A binder for this site faces a problem of mixed chemistry: aromatic rings lie close to charged side chains and exposed backbone, and covering the first means finding partners, or leaving water, for the rest. The target is a bacterial protein of the formylglycine-generating enzyme family, and the binder is a helical minibinder of 75 residues. All structures and binding effects described here are computed predictions, not laboratory measurements.

Target sequence: MLVEVPAGVIFLRDDRLGRRWHVNLPAFRLARYPVTVNDVPLTGISWHDAVALCNQMSVDAGLPVAYEISGSAVSCDWTSPGYRLPTEAEWQWACTAGTPAYRYGELDEIAWYAENSGGHAHPVGEKAANAWGLHDMLGNVWEWCWDLYDPDTYGPYRIFRGGGFDDPERSVGSTVRRRSHPTFAIEDLGFRVAQSVTA

Starting binder sequence: KISIREVVKAMGSLLKKMPDFLFDLKLIQKKIEDDDGADISDDEIDNFKKFLRKFVKDHPDEAAPFKDLIDRFLN

The two are predicted to dock like this:
Amino acid sequence: MLVEVPAGVIFLRDDRLGRRWHVNLPAFRLARYPVTVNDVPLTGISWHDAVALCNQMSVDAGLPVAYEISGSAVSCDWTSPGYRLPTEAEWQWACTAGTPAYRYGELDEIAWYAENSGGHAHPVGEKAANAWGLHDMLGNVWEWCWDLYDPDTYGPYRIFRGGGFDDPERSVGSTVRRRSHPTFAIEDLGFRVAQSVTA
Amino acid sequence: KISIREVVKAMGSLLKKMPDFLFDLKLIQKKIEDDDGADISDDEIDNFKKFLRKFVKDHPDEAAPFKDLIDRFLN
Repeated sequence: MLVEVPAGVIFLRDDRLGRRWHVNLPAFRLARYPVTVNDVPLTGISWHDAVALCNQMSVDAGLPVAYEISGSAVSCDWTSPGYRLPTEAEWQWACTAGTPAYRYGELDEIAWYAENSGGHAHPVGEKAANAWGLHDMLGNVWEWCWDLYDPDTYGPYRIFRGGGFDDPERSVGSTVRRRSHPTFAIEDLGFRVAQSVTA
Repeated sequence: KISIREVVKAMGSLLKKMPDFLFDLKLIQKKIEDDDGADISDDEIDNFKKFLRKFVKDHPDEAAPFKDLIDRFLN
């Protein structure tokens, strides 16, 4: 189930480079939860796997696909109503429900992380939602985003956000930006889907 | 307690042999080699720690000689 996310402006930063910028976002739709298997976040999937699953979900729903895939090259049709990964700007804007806050509530109430998870992922929606009804934006599992991190230095590396069930408190925040090779898969990294909306 | 510089130096030749999905570890090594006094950001350290944890879990035999060092760094 996806929620409507209103248009707005989000300010981003990269602490490694000391860089700041902003993004003007149109309204879009974002899933309340990560993609699941038996109510637990689907993980152990690469960025490429997540992209392919978005297209498969679009086909299953009778929607045009958002991604054109040719080997390792992927392009996005941002006008498609199909499912896709959020951009990192979309993800961050949604995470704090349009505020500049580091977190959308008290950490133990909103997130599964190293101190409370017991070392595993949990069923989605057990922690408190943010003001826009999005759950598990922080903690539980990290979430792939569309964006390249820093192509000049990191090449094809893609961004993931949110923190996971084995991460310490300081890594579970709306502004934390991590990255990995798009073929890499780990047990605490999954994704949630977004949709572009037409005016 | 244990700095990222100490870990990277101790694991040097092992890092060079690692698969592409651990490329981030090689980037930190190169940064240190290019500038011995380079500042490594908290963001870079945290990303390094995540993939080091993955390495230990997936390759316990290769990690074993460094287990004490890695455990002290991750704590």

Each round makes substitutions in the parent, meaning the best binder so far, and is judged against it.

Q: Binder Lys54, on helix 3, rests against target Phe184 and Ile186. Consider p.Lys54Glu. Does it raise, lower, or preserve binding?

A: It lowers predicted binding greatly, and the parent stays. The variant cannot be placed reliably on the target, so its contacts are unknown. Glutamate offers less hydrocarbon than lysine and may be repelled by nearby target Glu187 and Asp188.

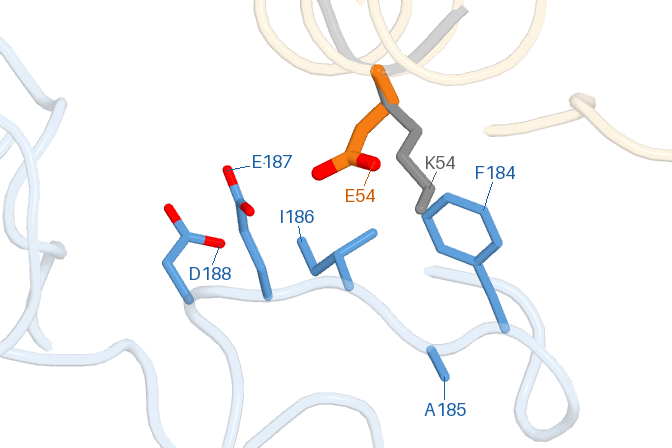
The p.Lys54Glu variant laid onto the parent's pose, with the old side chain gray, the new one orange and target residues, including Phe184, Ile186 and Glu187, blue. In every panel, a dashed line is a polar contact in that particular model; the description keeps to bonds found in a majority of the models.

Q: Binder Asp43, also on helix 3, forms a salt bridge with target Arg179, while binder Lys54 lies against target Phe184 and Ile186. After p.Asp43Tyr/p.Lys54Met, how well does this binder bind?

A: Probably far less well than before, and neither substitution is kept. Again no dependable bound arrangement emerges. Removing charges that complement the target is a plausible cause, but the two effects cannot be separated.

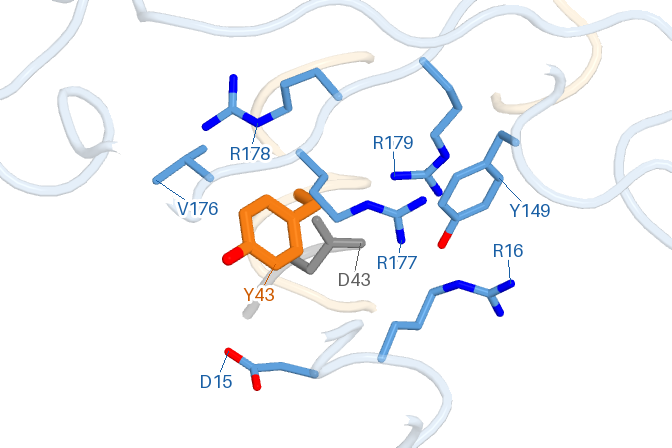
The p.Asp43Tyr substitution beside target Arg16, Tyr149, Arg178 and Arg179.

Q: Binder Phe51, on helix 3, touches target Ser180 and Phe184. Is the p.Phe51His variant better, worse, or the same as the parent for binding?

A: Far better, by prediction, and it becomes the parent. His51 keeps both contacts and adds a hydrogen bond to target Ser180. The imidazole probably suits this spot because it offers a flat ring to the aromatic neighbour and a polar nitrogen to the serine hydroxyl.

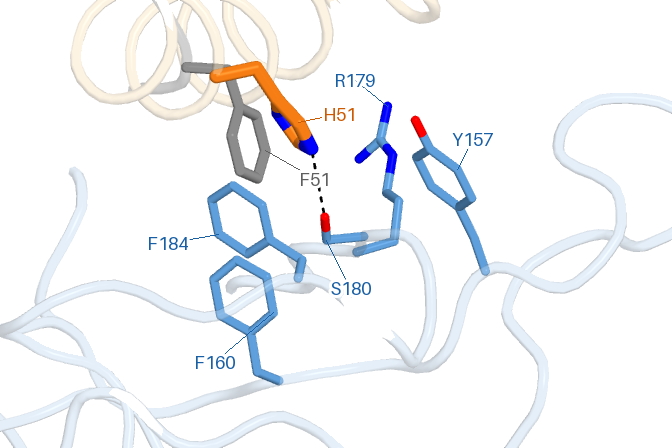
The p.Phe51His substitution with target Tyr157, Phe160, Ser180 and Phe184.

Q: Binder Asn75, at the end of the chain, has no lasting contact with the target. Is p.Asn75Gln deleterious to binding?

A: Yes, it is predicted to be deleterious, so Asn75 stays. Gln75 makes no lasting contact either, and the interface does not explain the result.

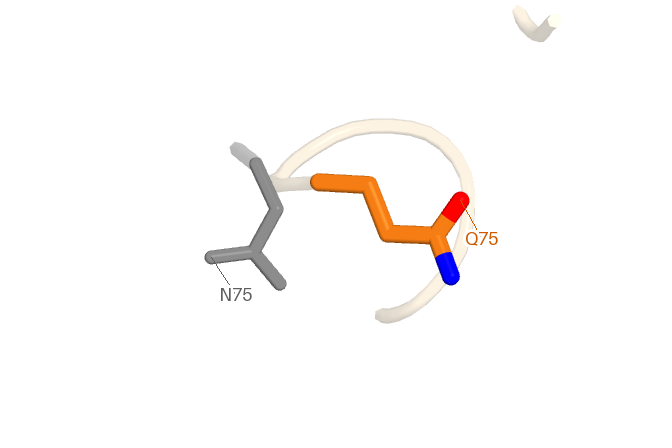
The p.Asn75Gln substitution, with no target residue near enough to draw.

Q: Binder Glu44, on helix 3, leans on target Arg16. Binder Lys54 touches target Phe184 and Ile186 and, in this parent, hydrogen-bonds to the target's Ala185 backbone. Does p.Glu44Met/p.Lys54Arg show enhanced affinity over the parent?

A: No, predicted affinity is diminished, and the pair is dropped. Met44 only grazes target Arg16, Tyr154 and Arg179, whereas Arg54 keeps the lysine's contacts and also lies against target Ala185. Losing an acid beside arginines may be the cost, though neither substitution is tested alone.

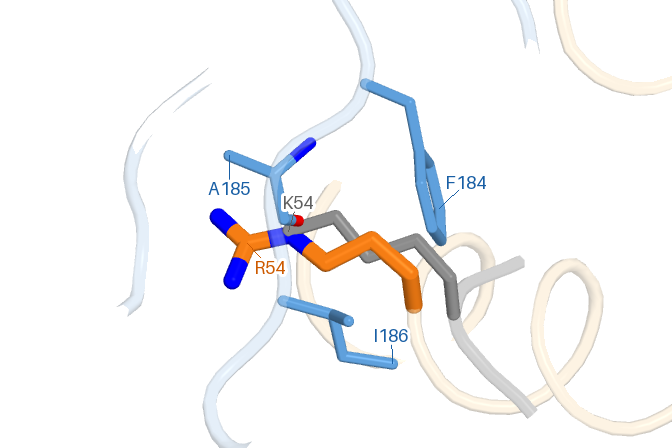
The p.Lys54Arg substitution against target Phe184, Ala185 and Ile186.

Q: Binder Glu44 contacts target Arg16, and binder Asp46, on the same helix, forms salt bridges with target Arg170 and Arg178. Should p.Glu44Asn/p.Asp46Ile go forward in affinity maturation?

A: No; it seems to undermine modelled binding severely. Asn44 hydrogen-bonds to target Arg179, but Ile46 merely rests on target Arg178, without the salt bridges. Binder Lys50 also loses touch with target Trp142. Together, the substitutions probably leave too little negative charge facing the arginines.

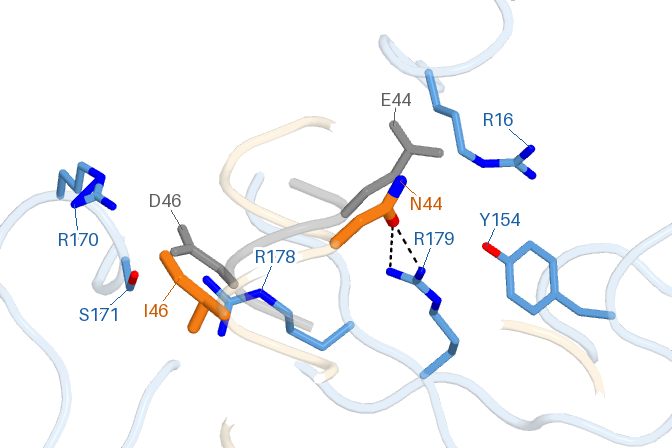
The p.Glu44Asn/p.Asp46Ile pair among target Arg16, Arg170, Arg178 and Arg179.

Q: Binder Leu27, on helix 2, touches target Tyr154. Binder Lys50, on helix 3, lies across target Trp142 and Phe160 and pairs with target Asp188. Consider p.Leu27Val/p.Lys50Leu. Does it raise, lower, or preserve binding?

A: It raises predicted binding, and both substitutions enter the parent. Val27 still meets target Tyr154, while Leu50 gives up the salt bridge and nestles against target Trp142, Phe160 and Phe184. Elsewhere, binder Arg53 gains a salt bridge to target Asp167, and binder Lys54 loses its hydrogen bond to target Ala185. Leucine may be easier than a charged lysine to bury among aromatic rings, but the credit belongs to the pair.

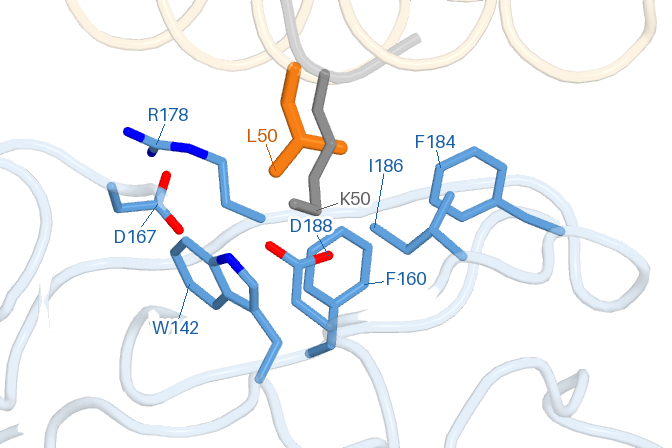
The p.Lys50Leu substitution with target Trp142, Phe160, Phe184 and Asp188.

Q: Binder Phe23, on helix 2, lies along target Tyr154, Gly155, Pro156 and Tyr157, with a backbone hydrogen bond to Tyr157. After p.Phe23Tyr, how well does this binder bind?

A: About as well as before, by prediction, so Phe23 stays. Tyr23 makes the same contacts, and binder Asp43 now touches target Asp15. The added hydroxyl apparently finds nothing useful to do.

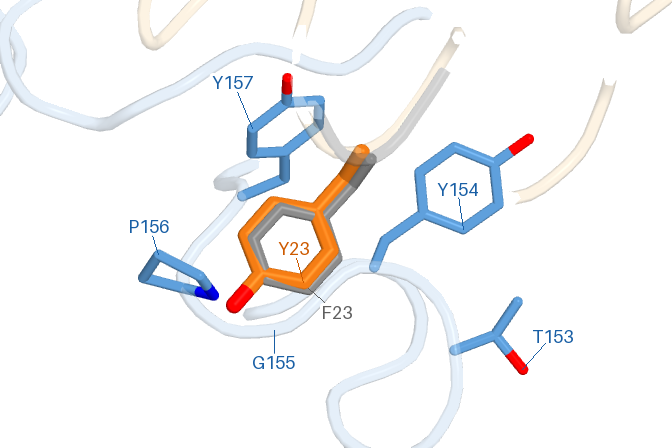
The p.Phe23Tyr substitution along target Thr153 through Tyr157.

Q: Binder Asp43 touches target Arg16 and pairs with target Arg179, but also sits near the like charge of target Asp14. Is p.Asp43Leu better, worse, or the same as the parent for binding?

A: Far worse in the prediction, and it is discarded. Leu43 only brushes target Val176. Binder Glu44, Asp46 and Leu50 lose interactions with target Arg16, Arg178 and Trp142, respectively. A new salt bridge from binder Asp24 to target Arg179 and a restored hydrogen bond from binder Lys54 to target Ala185 do not compensate. Asp43 probably helps seat helix 3, which would outweigh any repulsion.

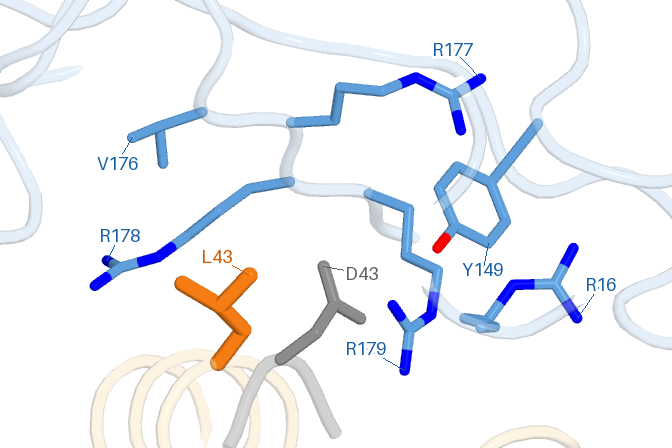
The p.Asp43Leu substitution near target Arg16, Val176, Arg178 and Arg179.

Q: Binder His51 hydrogen-bonds to target Ser180 and fits against both it and target Phe184. Is p.His51Asn deleterious to binding?

A: Yes, computed binding suffers, and His51 stays. Asn51 retains only the Phe184 contact, although binder Lys54 regains its hydrogen bond to the target's Ala185 backbone. Polarity alone seems insufficient: the smaller amide may lack the reach or geometry to engage the serine.

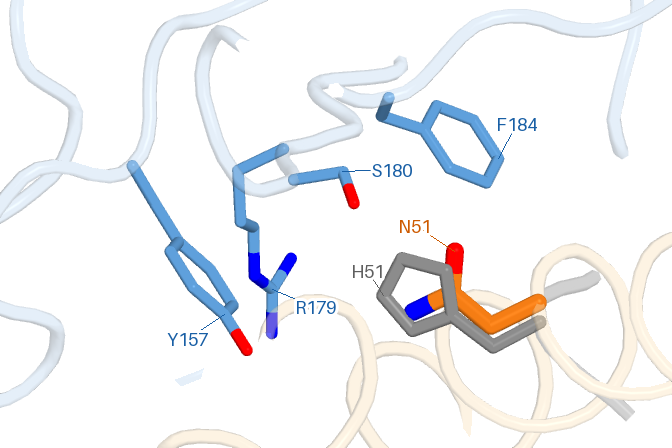
The p.His51Asn substitution with target Tyr157, Arg179, Ser180 and Phe184.

Q: Binder Asp20, on helix 2, touches target Phe184 and makes a backbone hydrogen bond to target Tyr157. Binder His51 engages target Ser180 and Phe184. Does p.Asp20Glu/p.His51Phe show enhanced affinity over the parent?

A: No, predicted affinity is comparable, and the parent is unchanged. Glu20 keeps the aspartate's contacts. Phe51 touches target Phe160, Arg179, Ser180 and Phe184 but cannot form the hydrogen bond, and binder Leu50 and Lys54 both lose contact with target Phe184. A level result could mean two neutral substitutions or two that cancel.

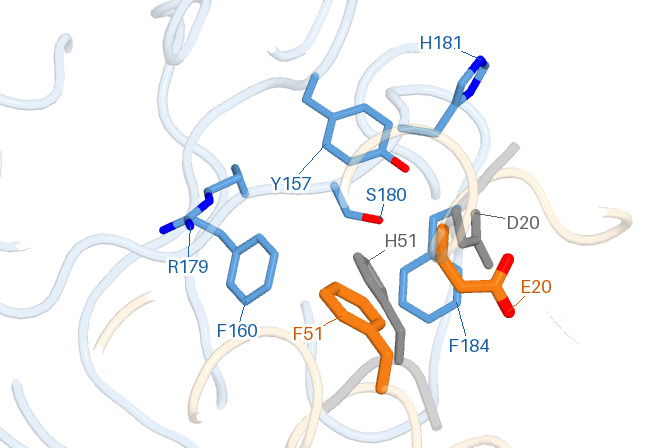
The p.Asp20Glu/p.His51Phe pair with target Tyr157, Phe160, Ser180 and Phe184.

Q: Binder Asp20 still meets target Tyr157 and Phe184. Should p.Asp20Glu, on its own, go forward in affinity maturation?

A: Yes; it seems to boost modelled binding, and the variant becomes the parent. Glu20 has the same partners, and binder Arg53 loses its salt bridge to target Asp167, so the contacts do not explain the gain. The result does suggest that phenylalanine at binder position 51 cancels this benefit in the previous round.

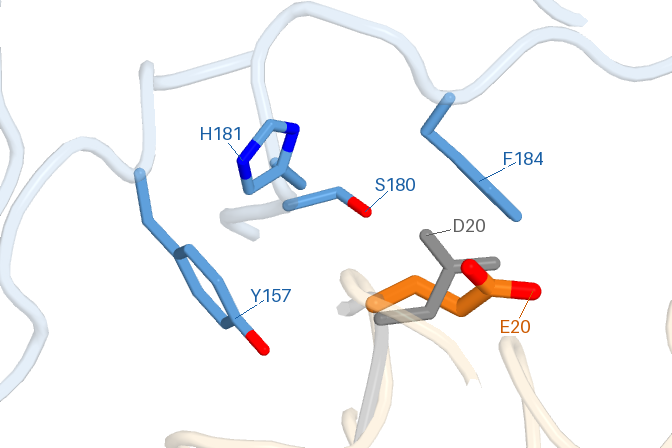
The p.Asp20Glu substitution beside target Tyr157, Ser180, His181 and Phe184.

Q: In this parent, binder Glu44 both lies against target Arg16 and forms a salt bridge with it. Consider p.Glu44Asp. Does it raise, lower, or preserve binding?

A: It lowers predicted binding, so Glu44 stays. Asp44 pairs with target Arg179 instead, as does binder Asp24. Binder Leu50 and Lys54 gain contacts with target Ile186 and Ala185, respectively, but binder Asp43 leaves target Arg16 and binder Lys57 loses its salt bridge to target Asp166. Since the charge is unchanged, glutamate's longer reach toward Arg16 probably matters.

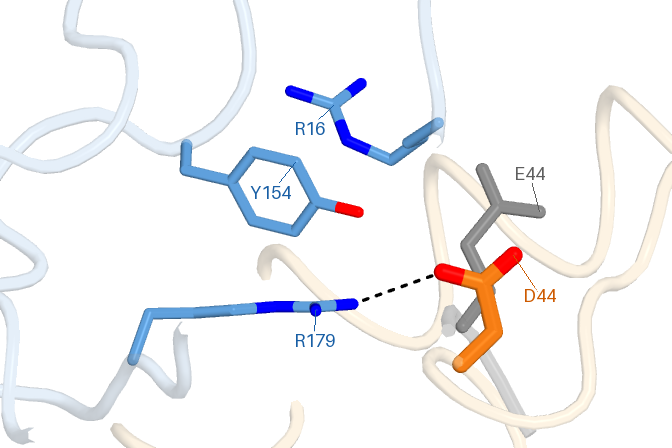
The p.Glu44Asp substitution with target Arg16, Tyr154 and Arg179.

Q: Binder Phe23 covers target Tyr154 through Tyr157. Binder Asn47, on helix 3, touches target Arg178 and Arg179 and hydrogen-bonds to the latter's backbone. After p.Phe23Lys/p.Asn47Gln, how well does this binder bind?

A: It is expected to bind far less well, and the parent stands. Gln47 keeps the asparagine's contacts, while Lys23 holds target Tyr154 and Tyr157 but loses Gly155 and Pro156. Binder Leu22 loses its backbone hydrogen bond to target Tyr157, and target Arg16 loses its contact with binder Asp43 and its salt bridge with binder Glu44. The missing ring is a likely cause, though the longer glutamine could also shift the fit.

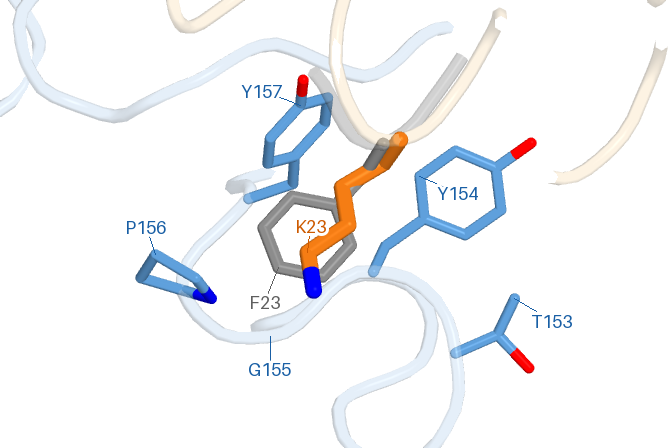
The p.Phe23Lys substitution along target Thr153 through Tyr157.

Q: Binder His51 still sits against target Phe184 and hydrogen-bonds to target Ser180. Is p.His51Tyr better, worse, or the same as the parent for binding?

A: Far worse, as computed, and it is not kept. Tyr51 touches both residues but hydrogen-bonds to the target's Arg179 backbone instead. Binder Asp24 gains a salt bridge to that arginine, while binder Leu22, Asp43 and Glu44 suffer the same losses as in the previous round. The bulkier side chain may push the binder out of position.

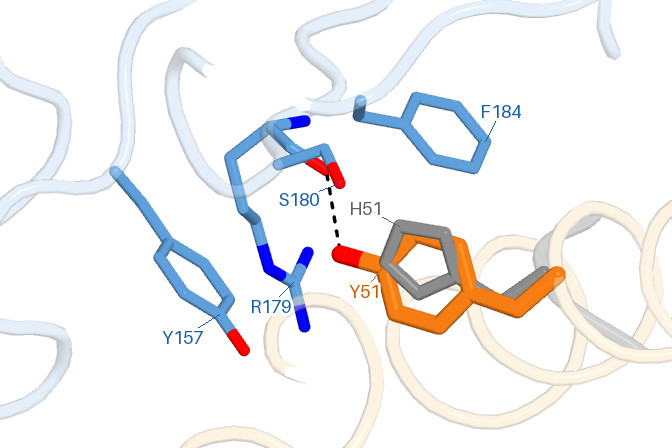
The p.His51Tyr substitution with target Tyr157, Arg179, Ser180 and Phe184.

Q: Binder Leu22, on helix 2, makes only a backbone hydrogen bond to target Tyr157. Is p.Leu22Trp deleterious to binding?

A: No, it is predicted to be neutral, and Leu22 stays. Trp22 preserves the hydrogen bond and adds contact with target His181. This position seems to contribute mainly through its backbone, so extra surface brings little.

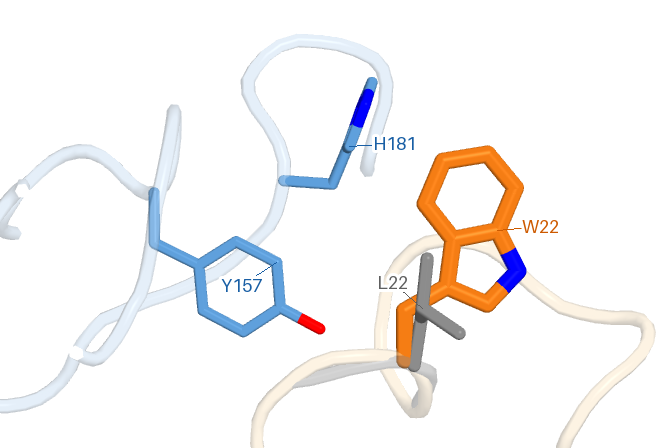
The p.Leu22Trp substitution beside target Tyr157 and His181.

Q: With Glu20 now in the binder, its Phe23 still spans target Tyr154 through Tyr157. Does p.Phe23Tyr show enhanced affinity over this parent?

A: No, predicted affinity is again comparable, and Phe23 remains. Tyr23 reproduces the packing and the backbone hydrogen bond to target Tyr157, suggesting that the shared ring is what counts.

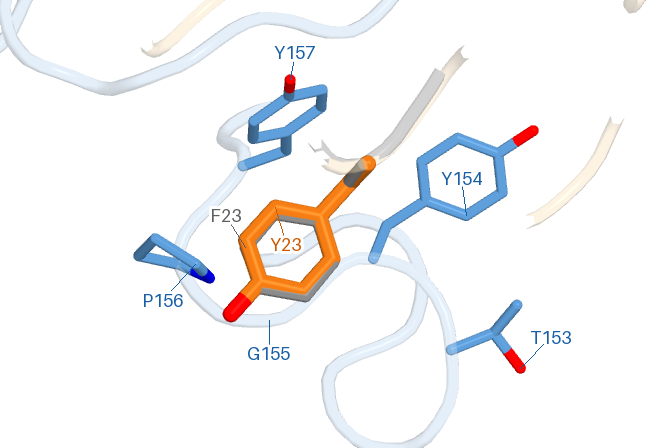
The p.Phe23Tyr substitution against target Tyr154, Gly155, Pro156 and Tyr157.

Q: Binder His51 presents its ring to target Phe184 and a hydrogen bond to target Ser180. Should p.His51Asp go forward in affinity maturation?

A: No; it seems to undermine modelled binding severely. Asp51 scarcely reaches either residue, and binder Leu22 loses its hydrogen bond to target Tyr157. Binder Arg53 pairs with target Asp167 and binder Lys57 settles against target Glu187, without making up the loss. A short, charged side chain probably fills this spot poorly and is costly to remove from water.

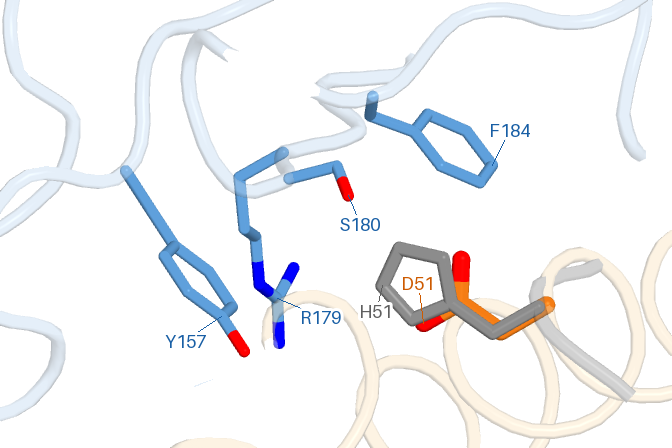
The p.His51Asp substitution with target Tyr157, Arg179, Ser180 and Phe184.

The best design overall carries p.Asp20Glu/p.Leu27Val/p.Lys50Leu/p.Phe51His. It is predicted to bind far better than the start, and its interface is modelled with confidence.

Final binder sequence: KISIREVVKAMGSLLKKMPEFLFDLKVIQKKIEDDDGADISDDEIDNFKLHLRKFVKDHPDEAAPFKDLIDRFLN

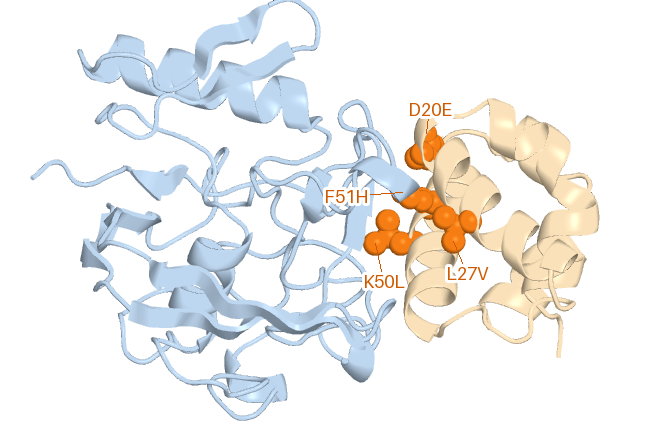
The whole final complex, with the target pale blue, the binder pale orange and the side chains that differ from the start as orange spheres.

For this target, the predictions favor a helix 3 whose chemistry changes along its length. It begins acidic, with binder Asp43, Glu44 and Asp46 facing target Arg16, Arg170, Arg178 and Arg179, and binder Asn47 bonding to the Arg179 backbone. In the middle, histidine is the best residue tried at binder position 51, beside target Ser180 and Phe184. Binder Leu50, favored together with Val27, lies among target Trp142, Phe160 and Phe184. The far end is basic, with binder Lys54 against target Phe184 and Ile186, and binder Lys57 paired with target Asp166 and Glu187.

On helix 2, the predictions favor glutamate over aspartate at position 20, phenylalanine or tyrosine at 23, and intact backbone hydrogen bonds to target Tyr157. They argue against removing the acids of helix 3, shortening its Glu44, reversing the charge of its Lys54, or exchanging its His51 for a side chain that gives up the hydrogen bond to target Ser180.